The target was an archaeal formylmethanofuran dehydrogenase subunit E domain-containing protein.

Target sequence: MSVKMKSIDINELNIDELIEKGIAFHGHLGPFLVVGIKMGIIALKELNSSGYSDMSVLVETGTTPPISCLTDGIQVSTGCTLGKGNIKVITNKKPKAVFTREGKTLAIELKSEILRKIQKSGAVEESAGRIAKMTDEELFNAKVIFNSKREEEGE

Starting nanobody, with both chains numbered sequentially: EVQLQASGGGLVQAGGSLRLSCAASGSSFTPIIMAWYRQSPGKERELVAKSIFGRIKYADSVKGRFTISNDAAKNTVDLQMNSLKPEDTAVYYCNALVSTSGTGGRRTYNVWGQGTQVTVSS

Structure prediction before any mutation:
């Protein structure tokens, strides 16, 4: 007997609503929370995932704040969770996460210049606001690093 | 600690305009979300307009008629209400989610202002 899982409609994603949920879950607003939320949004769209159980994530931050806080952002935006076993964290000290669905793997890493700007800033809420307003192309190196050539129709 | 002061309410004829203002005060705080809510008699308080990092959301019932705007220098958020209707009659409340600095860490919490009455006569 299977459990019916909720589904994320990628056409109805709202970053502001996700940030609010992120603050409630994480306990405060910081730039890495927003980074993680945006990584998850990119992954849902690029992998055409319904989230929750329909994707897996490997986060390379380790568990030491502040950089590790992006893990919470990913959980909030994608519904991948430690409890479901479809998000894992390894200690590699990189602001990077790897997303996998149906033989397609997407790597997303925060650009070094953006990481440096965040680390120099003492105003974490203002830094988070800046990150929320920036484009994905300004923030991230994102690359499909494996695709098993599943039968994909041109759609 | 952080306090919100709402002003600008009053009586206006249908089709008229009013401007509400909300000023935030306190030491060492950062507003994260600033919003206007309203409550009519016998109804639950509802969102009117919300600003997060300058991104704005309006309730469907006020889109095109109301405009929220921020003044970061004054820590104010205003609500310009045009083409007012009798159904806009309500007590309007300012709300903010704020972060404050403190020994040992930041505190994040919601603050509500006192309501200001808006009455739209037909």
């Amino acid at each position: 007997m299977s459990v019916k899982m909720k589904s994320i409609d990628i056409n109805e994603l709202n970053i502001d609503e996700l940030i609010e949920k992120g603050i409630a879950f994480h306990g405060h607003l910081g730039p890495f929370l927003v980074v993680g939320i945006k990584m998850g949004i990119i992954a849902l769209k690029e992998l055409n995932s319904s989230g929750y159980s329909d994707m897996s994530v490997l986060v390379e931050t380790g568990t030491t704040p502040p950089i590790s806080c992006l893990t919470d952002g990913i959980q909030v935006s994608t519904g991948c969770t430690l409890g479901k076993g479809n998000i894992k964290v390894i200690t590699n000290k990189k602001p990077k996460a790897v997303f996998t669905r149906e033989g397609k793997t997407l790597a997303i890493e925060l650009k070094s210049e953006i990481l440096r700007k965040i680390q120099k800033s003492g105003a974490v809420e203002e830094s988070a606001g800046r990150i929320a307003k920036m484009t994905d192309e300004e923030l991230f190196n994102a690359k499909v690093i494996f695709n098993s050539k599943r039968e994909e129709e041109g759609e | 600690e952080v306090q919100l002061q709402a002003s600008g309410g009053g009586l206006v004829q249908a089709g008229g305009s009013l401007r509400l203002s909300c000023a935030a005060s306190g030491s060492s705080f950062t507003p994260i979300i600033m919003a206007w809510y309203r409550q009519s008699p016998g109804k639950e308080r509802e969102l009117v307009a919300k600003s997060i990092f300058g991104r704005i959301k309006y309730a469907d019932s006020v889109k095109g008629r109301f405009t929220i705007s921020n003044d970061a220098a004054k820590n104010t958020v205003d609500l310009q209400m045009n083409s007012l209707k009798p159904e806009d009659t309500a007590v309007y409340y300012c709300n903010a989610l704020v972060s404050t600095s403190g020994t040992g860490g930041r505190r994040t919490y919601n603050v509500w202002g006192q309501g200001t009455q808006v009455t739209v006569s037909s």

No laboratory measurements lie behind this note; the structures and the binding effects alike are computational predictions.

### Mutant 1: T30H

The change T30H, in CDR1 of the binder, was predicted to be strongly destabilizing to the complex, so the starting design remained the running best. T30 had made only a slight contact with target E125. With H30, the model no longer placed the nanobody reliably on the target. The loss of so small a contact does not explain so large an effect, and the cause stayed unclear.

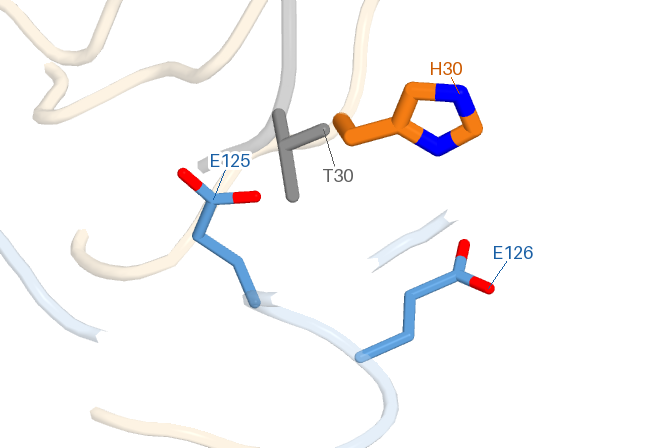
Close-up of T30H near target residues E125 and E126, with the old side chain in gray, the new one in orange and the target in blue. The close-ups each come from a single predicted structure, whose polar contacts are dashed; the text follows the consensus of the predictions, so the two can differ.

### Mutant 2: T108G

T108G, in CDR3, was computed to be highly unfavorable and was not kept. The threonine had lightly touched target I23, G27 and H28, where a helix gives way to a loop. No dependable pose was predicted for the glycine mutant. Glycine has no side chain and makes a loop more flexible, which may have left this part of CDR3 poorly held.

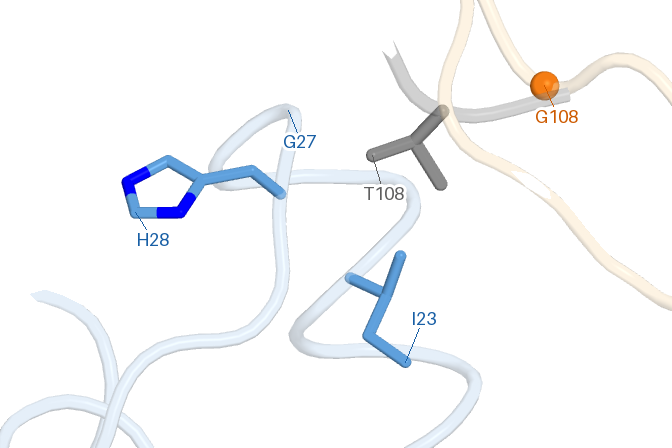
Close-up of T108G, with the mutant laid onto the earlier design's pose, near target residues I23, G27 and H28.

### Mutant 3: K57F

The change K57F, in CDR2, was predicted to be severely damaging, and K57 stayed in the running best. This lysine had formed a salt bridge with target E17. Phenylalanine carries neither a charge nor a polar group, so it could not replace that interaction, a likely part of the problem next to an acidic stretch of the target. The mutant's own binding pose was too uncertain to read.

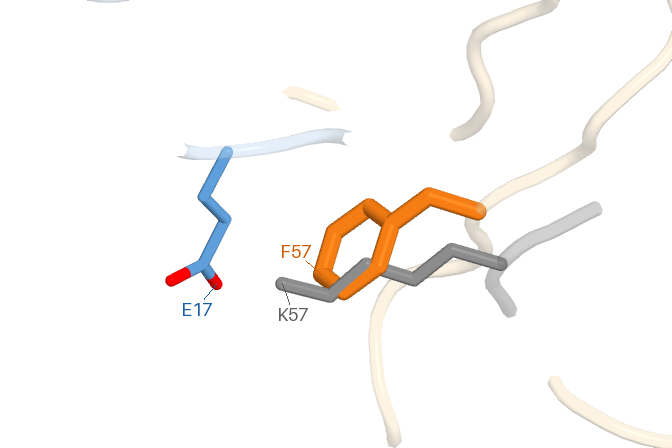
Close-up of K57F near target residue E17.

### Mutant 4: L97Y

With L97Y, in CDR3, the modelled interface deteriorated sharply, and the change was dropped. L97 had rested against target I23, a contact between two greasy side chains. Tyrosine is bulkier and carries a hydroxyl, so it probably suited that small hydrophobic contact less well. The prediction for Y97 settled on no trustworthy arrangement.

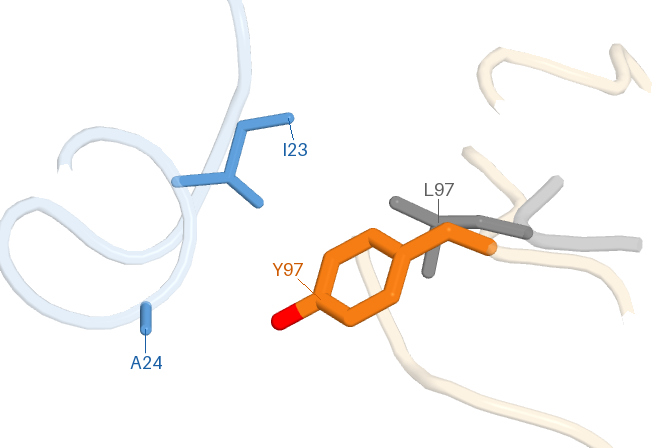
Close-up of L97Y near target residues I23 and A24.

### Mutant 5: K50N

K50N, in CDR2, was predicted to destabilize the complex, though less drastically than the changes before it. The running best was unchanged. K50 had paired with target E20 in a salt bridge, whereas N50 kept no lasting contact with the target. Asparagine is neutral, so the loss of that charge pairing probably contributed. The nanobody also sat differently on the target, which blurs a residue-by-residue comparison.

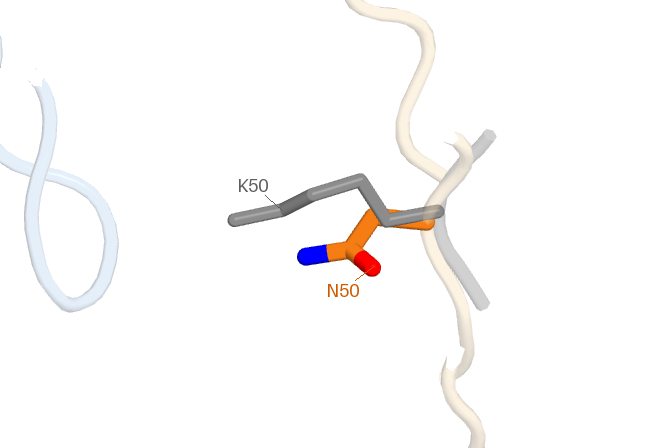
Close-up of K50N, with the old binder laid onto the new pose; no target residue is close enough to be drawn.

### Mutant 6: S99G

S99G, in CDR3, was predicted to be deleterious, and S99 was retained. The serine had packed against target E125 and hydrogen-bonded to it. Glycine has no side chain with which to make that bond, which plausibly weakened the modelled interface. The mutant gave no well-defined pose from which to judge the rest.

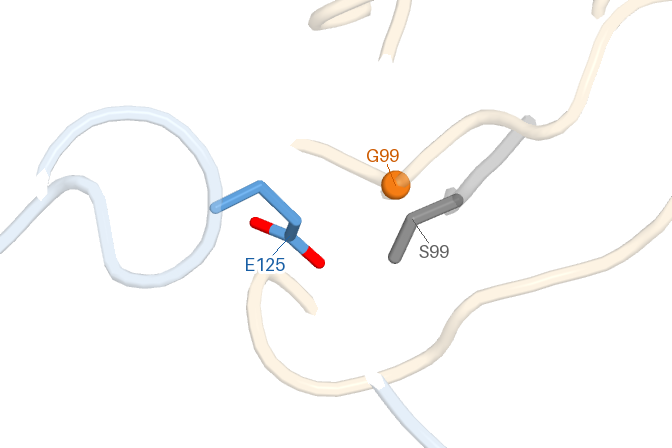
Close-up of S99G near target residue E125.

### Mutant 7: T30F, I52M and K57Y

The combined changes T30F, I52M and K57Y were predicted to stabilize the complex, and all three entered the running best. In CDR1, F30 packed on target E125 and E126, where T30 had offered little. In CDR2, M52 kept the contact of I52 with D16 and added I19. Y57 gave up the salt bridge of K57 with E17 and had no steady partner in this model. The binder also lost the contact of I32 with E125 and a backbone hydrogen bond from F53 to K133. Larger side chains at 30 and 52 may have covered more of the target, but the three contributions cannot be separated.

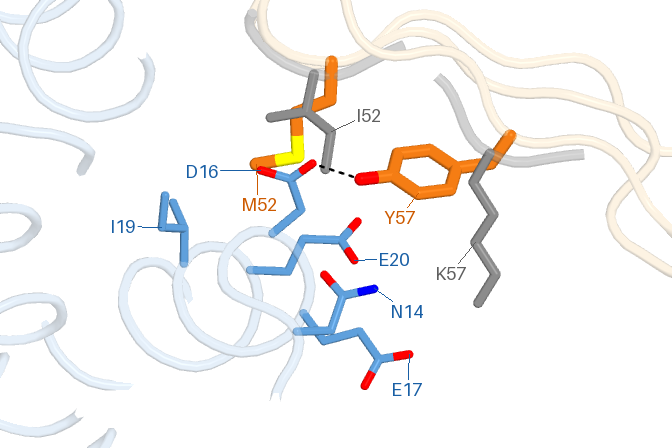
Close-up of I52M and K57Y near target residues N14, D16, E17, I19 and E20.

### Mutant 8: I33V

I33V, in CDR1, was computed to be favorable, and V33 joined the running best. Valine is slightly smaller than isoleucine but equally nonpolar, and it still packed on target E20. Nearby, I32 gained a contact with target I23 while L97 lost its own. The contacts therefore shifted more than they grew, and they do not clearly account for the improvement.

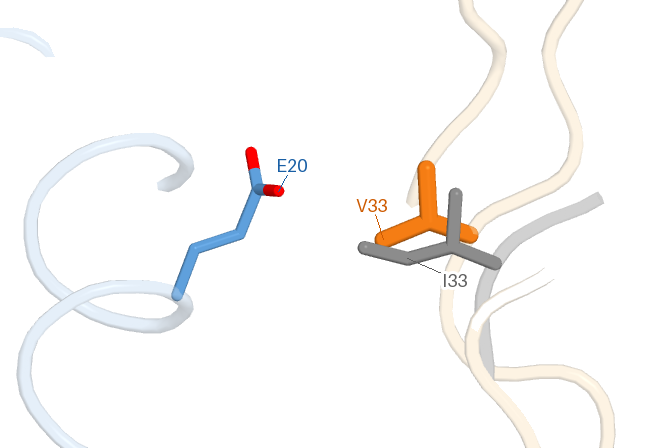
Close-up of I33V near target residue E20.

### Mutant 9: R106S

The change R106S, in CDR3, was predicted to be damaging, and the running best kept its arginine. R106 had packed on target H28 and formed a salt bridge with E125. S106 held no steady contact with the target. Serine is short and uncharged, so it could neither reach as far nor pair with the glutamate, a reasonable explanation for the loss.

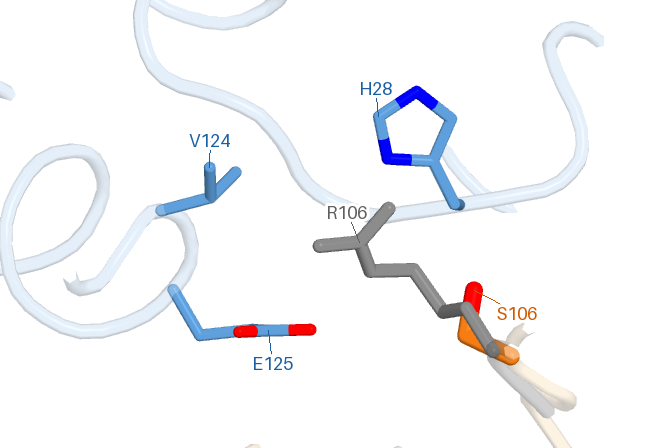
Close-up of R106S near target residues H28, V124 and E125.

### Mutant 10: F30T, I32V and Y57K

Together, F30T, I32V and Y57K were predicted to destabilize the complex severely, and none was carried forward. T30 kept a contact with target E125 but lost the one F30 had made with E126. V32 still packed on L29 but no longer on I23. Y57, which in the running best packed on and hydrogen-bonded to N14 and D16, gave way to a lysine that paired with E17. That regained salt bridge evidently did not offset the rest. Smaller side chains at 30 and 32 may have cost contact area, though no single change can be blamed.

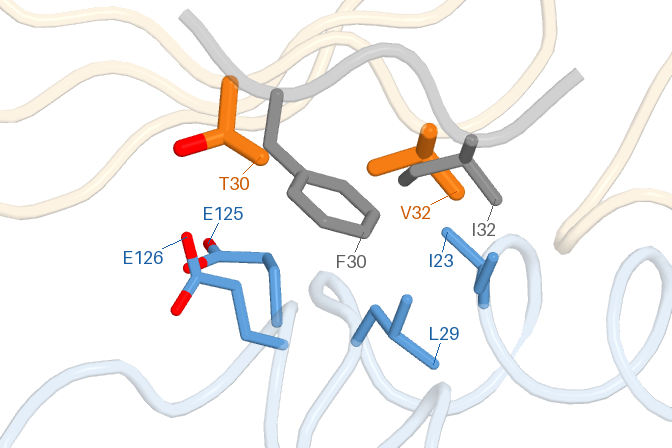
Close-up of I32V and F30T near target residues I23, L29, E125 and E126.

### Mutant 11: R55L

R55L, in CDR2, was computed to be highly unfavorable and was rejected. R55 had formed a salt bridge with target D16 and a side-chain hydrogen bond to the backbone of A132. L55 only brushed I15 and A132. K50 picked up a salt bridge with D16, but F53 lost contacts with I19 and A132, and Y57 lost its hydrogen bond to D16. Leucine has no charge to offer the aspartate, which probably explains much of the drop.

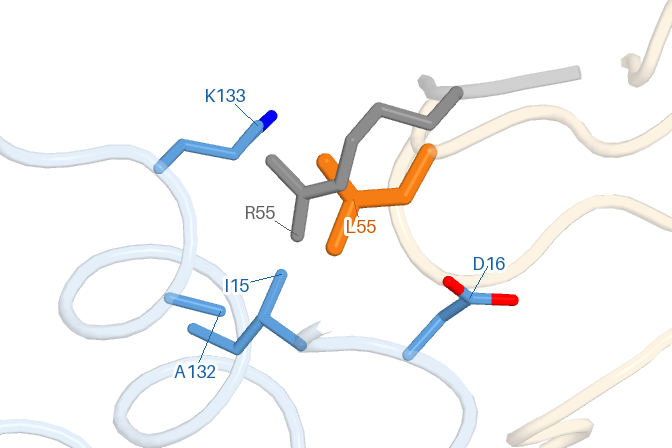
Close-up of R55L near target residues I15, D16, A132 and K133.

### Mutant 12: S99Q

The change S99Q, in CDR3, was predicted to be advantageous, and Q99 became part of the running best. It kept the packing and hydrogen bond to target E125, and added packing on L29 and a side-chain hydrogen bond to that residue's backbone. The salt bridge between R106 and E125 was absent from this model. Glutamine's longer polar side chain could plausibly serve both partners at once, outweighing that loss.

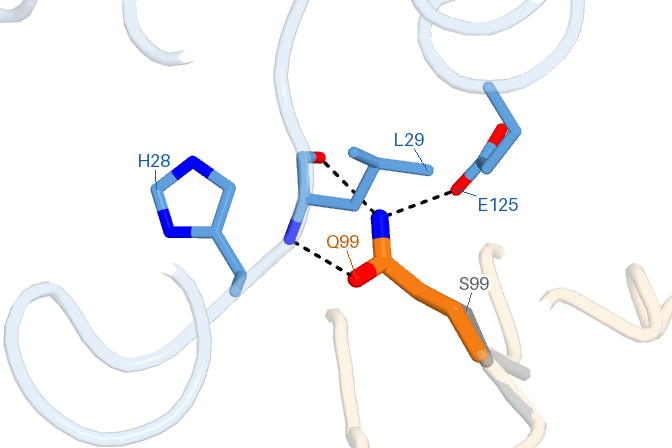
Close-up of S99Q near target residues H28, L29 and E125.

### Mutant 13: R55K

With R55K, the modelled interface deteriorated greatly, so R55 remained in place. K55 kept the positive charge yet only grazed target I15 and D16. The salt bridge to D16 and the hydrogen bond to the backbone of A132 both disappeared, as did packing of F53 on K133. Charge alone was apparently not enough here; lysine has fewer hydrogen-bonding groups than arginine.

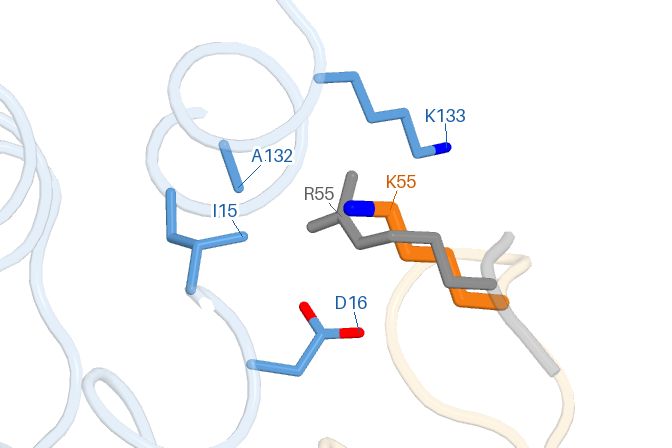
Close-up of R55K near target residues I15, D16, A132 and K133.

### Mutant 14: T108S

T108S, in CDR3, was predicted to be beneficial, and S108 was carried forward. The loose contacts of T108 were replaced by a backbone-to-backbone hydrogen bond with target G27. L97 again packed on I23, Q99 reached H28, and R106 gained V124. In exchange, F53 lost K133, and R55 lost its packing on D16. Serine is a little smaller than threonine and may have let the loop settle closer, while still being less flexible than glycine.

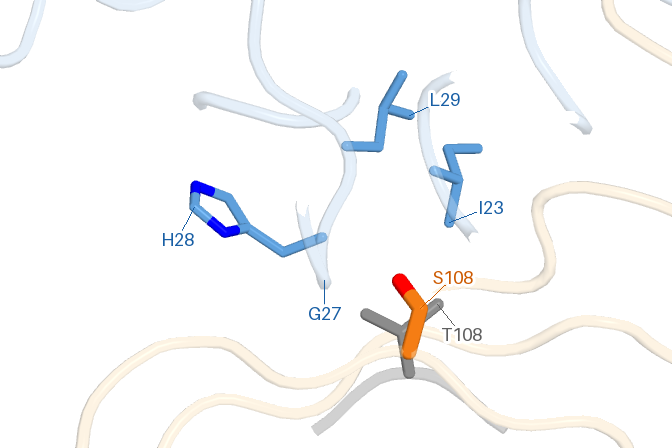
Close-up of T108S near target residues I23, G27, H28 and L29.

### Mutant 15: Q99S

Q99S was predicted to be deleterious, and the running best kept Q99. S99 still packed on and hydrogen-bonded to target E125, but the contacts with H28 and L29 vanished, including the hydrogen bond to the backbone of L29. L97 also lost I23. Serine's shorter reach is the likely reason.

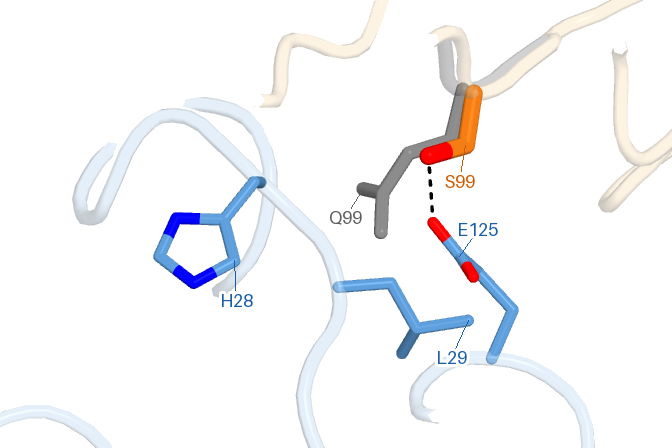
Close-up of Q99S near target residues H28, L29 and E125.

### Mutant 16: F30D, F53L and R106F

The combination of F30D, F53L and R106F was predicted to be severely destabilizing, and none was adopted. F30 had packed on target E125 and E126; F53 on I19, L29, G129 and A132; and R106 on H28 and V124, with a salt bridge to E125. The mutant yielded no reliable pose. D30 put a negative charge near two glutamates while R106F removed a positive one, a probable electrostatic penalty, but the share of each change is unknown.

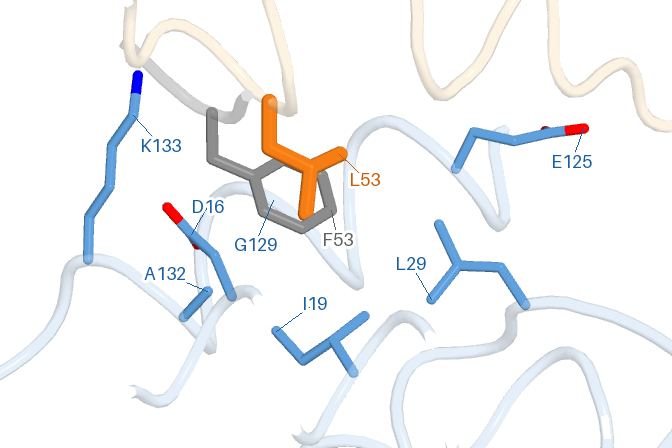
Close-up of F53L near target residues D16, I19, L29, E125, G129, A132 and K133.

### Final design

The overall best was the mutant that gained T108S, which also carried T30F, I52M, K57Y, I33V and S99Q. It was predicted to be far better than the starting nanobody.

Final sequence: EVQLQASGGGLVQAGGSLRLSCAASGSSFFPIVMAWYRQSPGKERELVAKSMFGRIYYADSVKGRFTISNDAAKNTVDLQMNSLKPEDTAVYYCNALVQTSGTGGRRSYNVWGQGTQVTVSS

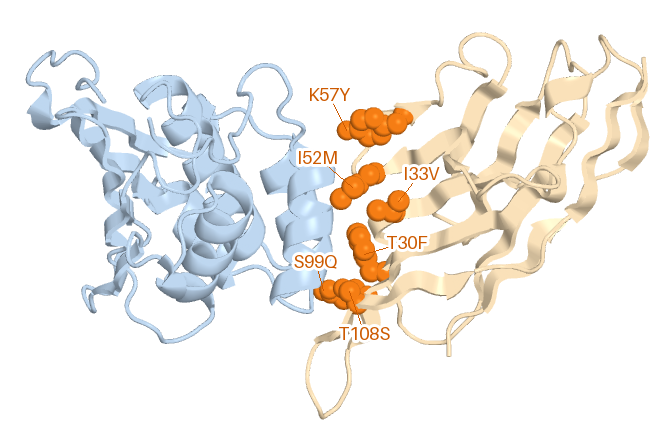
The whole final complex, with the target in pale blue, the binder in pale orange and the side chains that differ from the start as orange spheres.

### What this target favors

The predictions favor positive charge opposite the target's acidic residues: K50 facing E20, R55 facing D16 and R106 facing E125. Position 55 called for arginine specifically, since both lysine and leucine failed. Serine at 106 was also unfavorable. At 99, a long polar side chain was favored: glutamine surpassed serine in both directions, and glycine fared worse than serine. Position 108 favored serine over threonine, while glycine there was strongly disfavored.

Nonpolar side chains suited the surface around I19, I23 and L29. L97 was favored over tyrosine, and V33 over isoleucine. F30, M52 and Y57 were favored as a group, so their separate value is unproven; H30 and F57 each failed alone in the starting design. I32 and F53 make broad contacts, but were changed only alongside other residues. The predictions advise against giving up the positive charges, placing glycine at 99 or 108, or, more tentatively, adding negative charge near E125 and E126.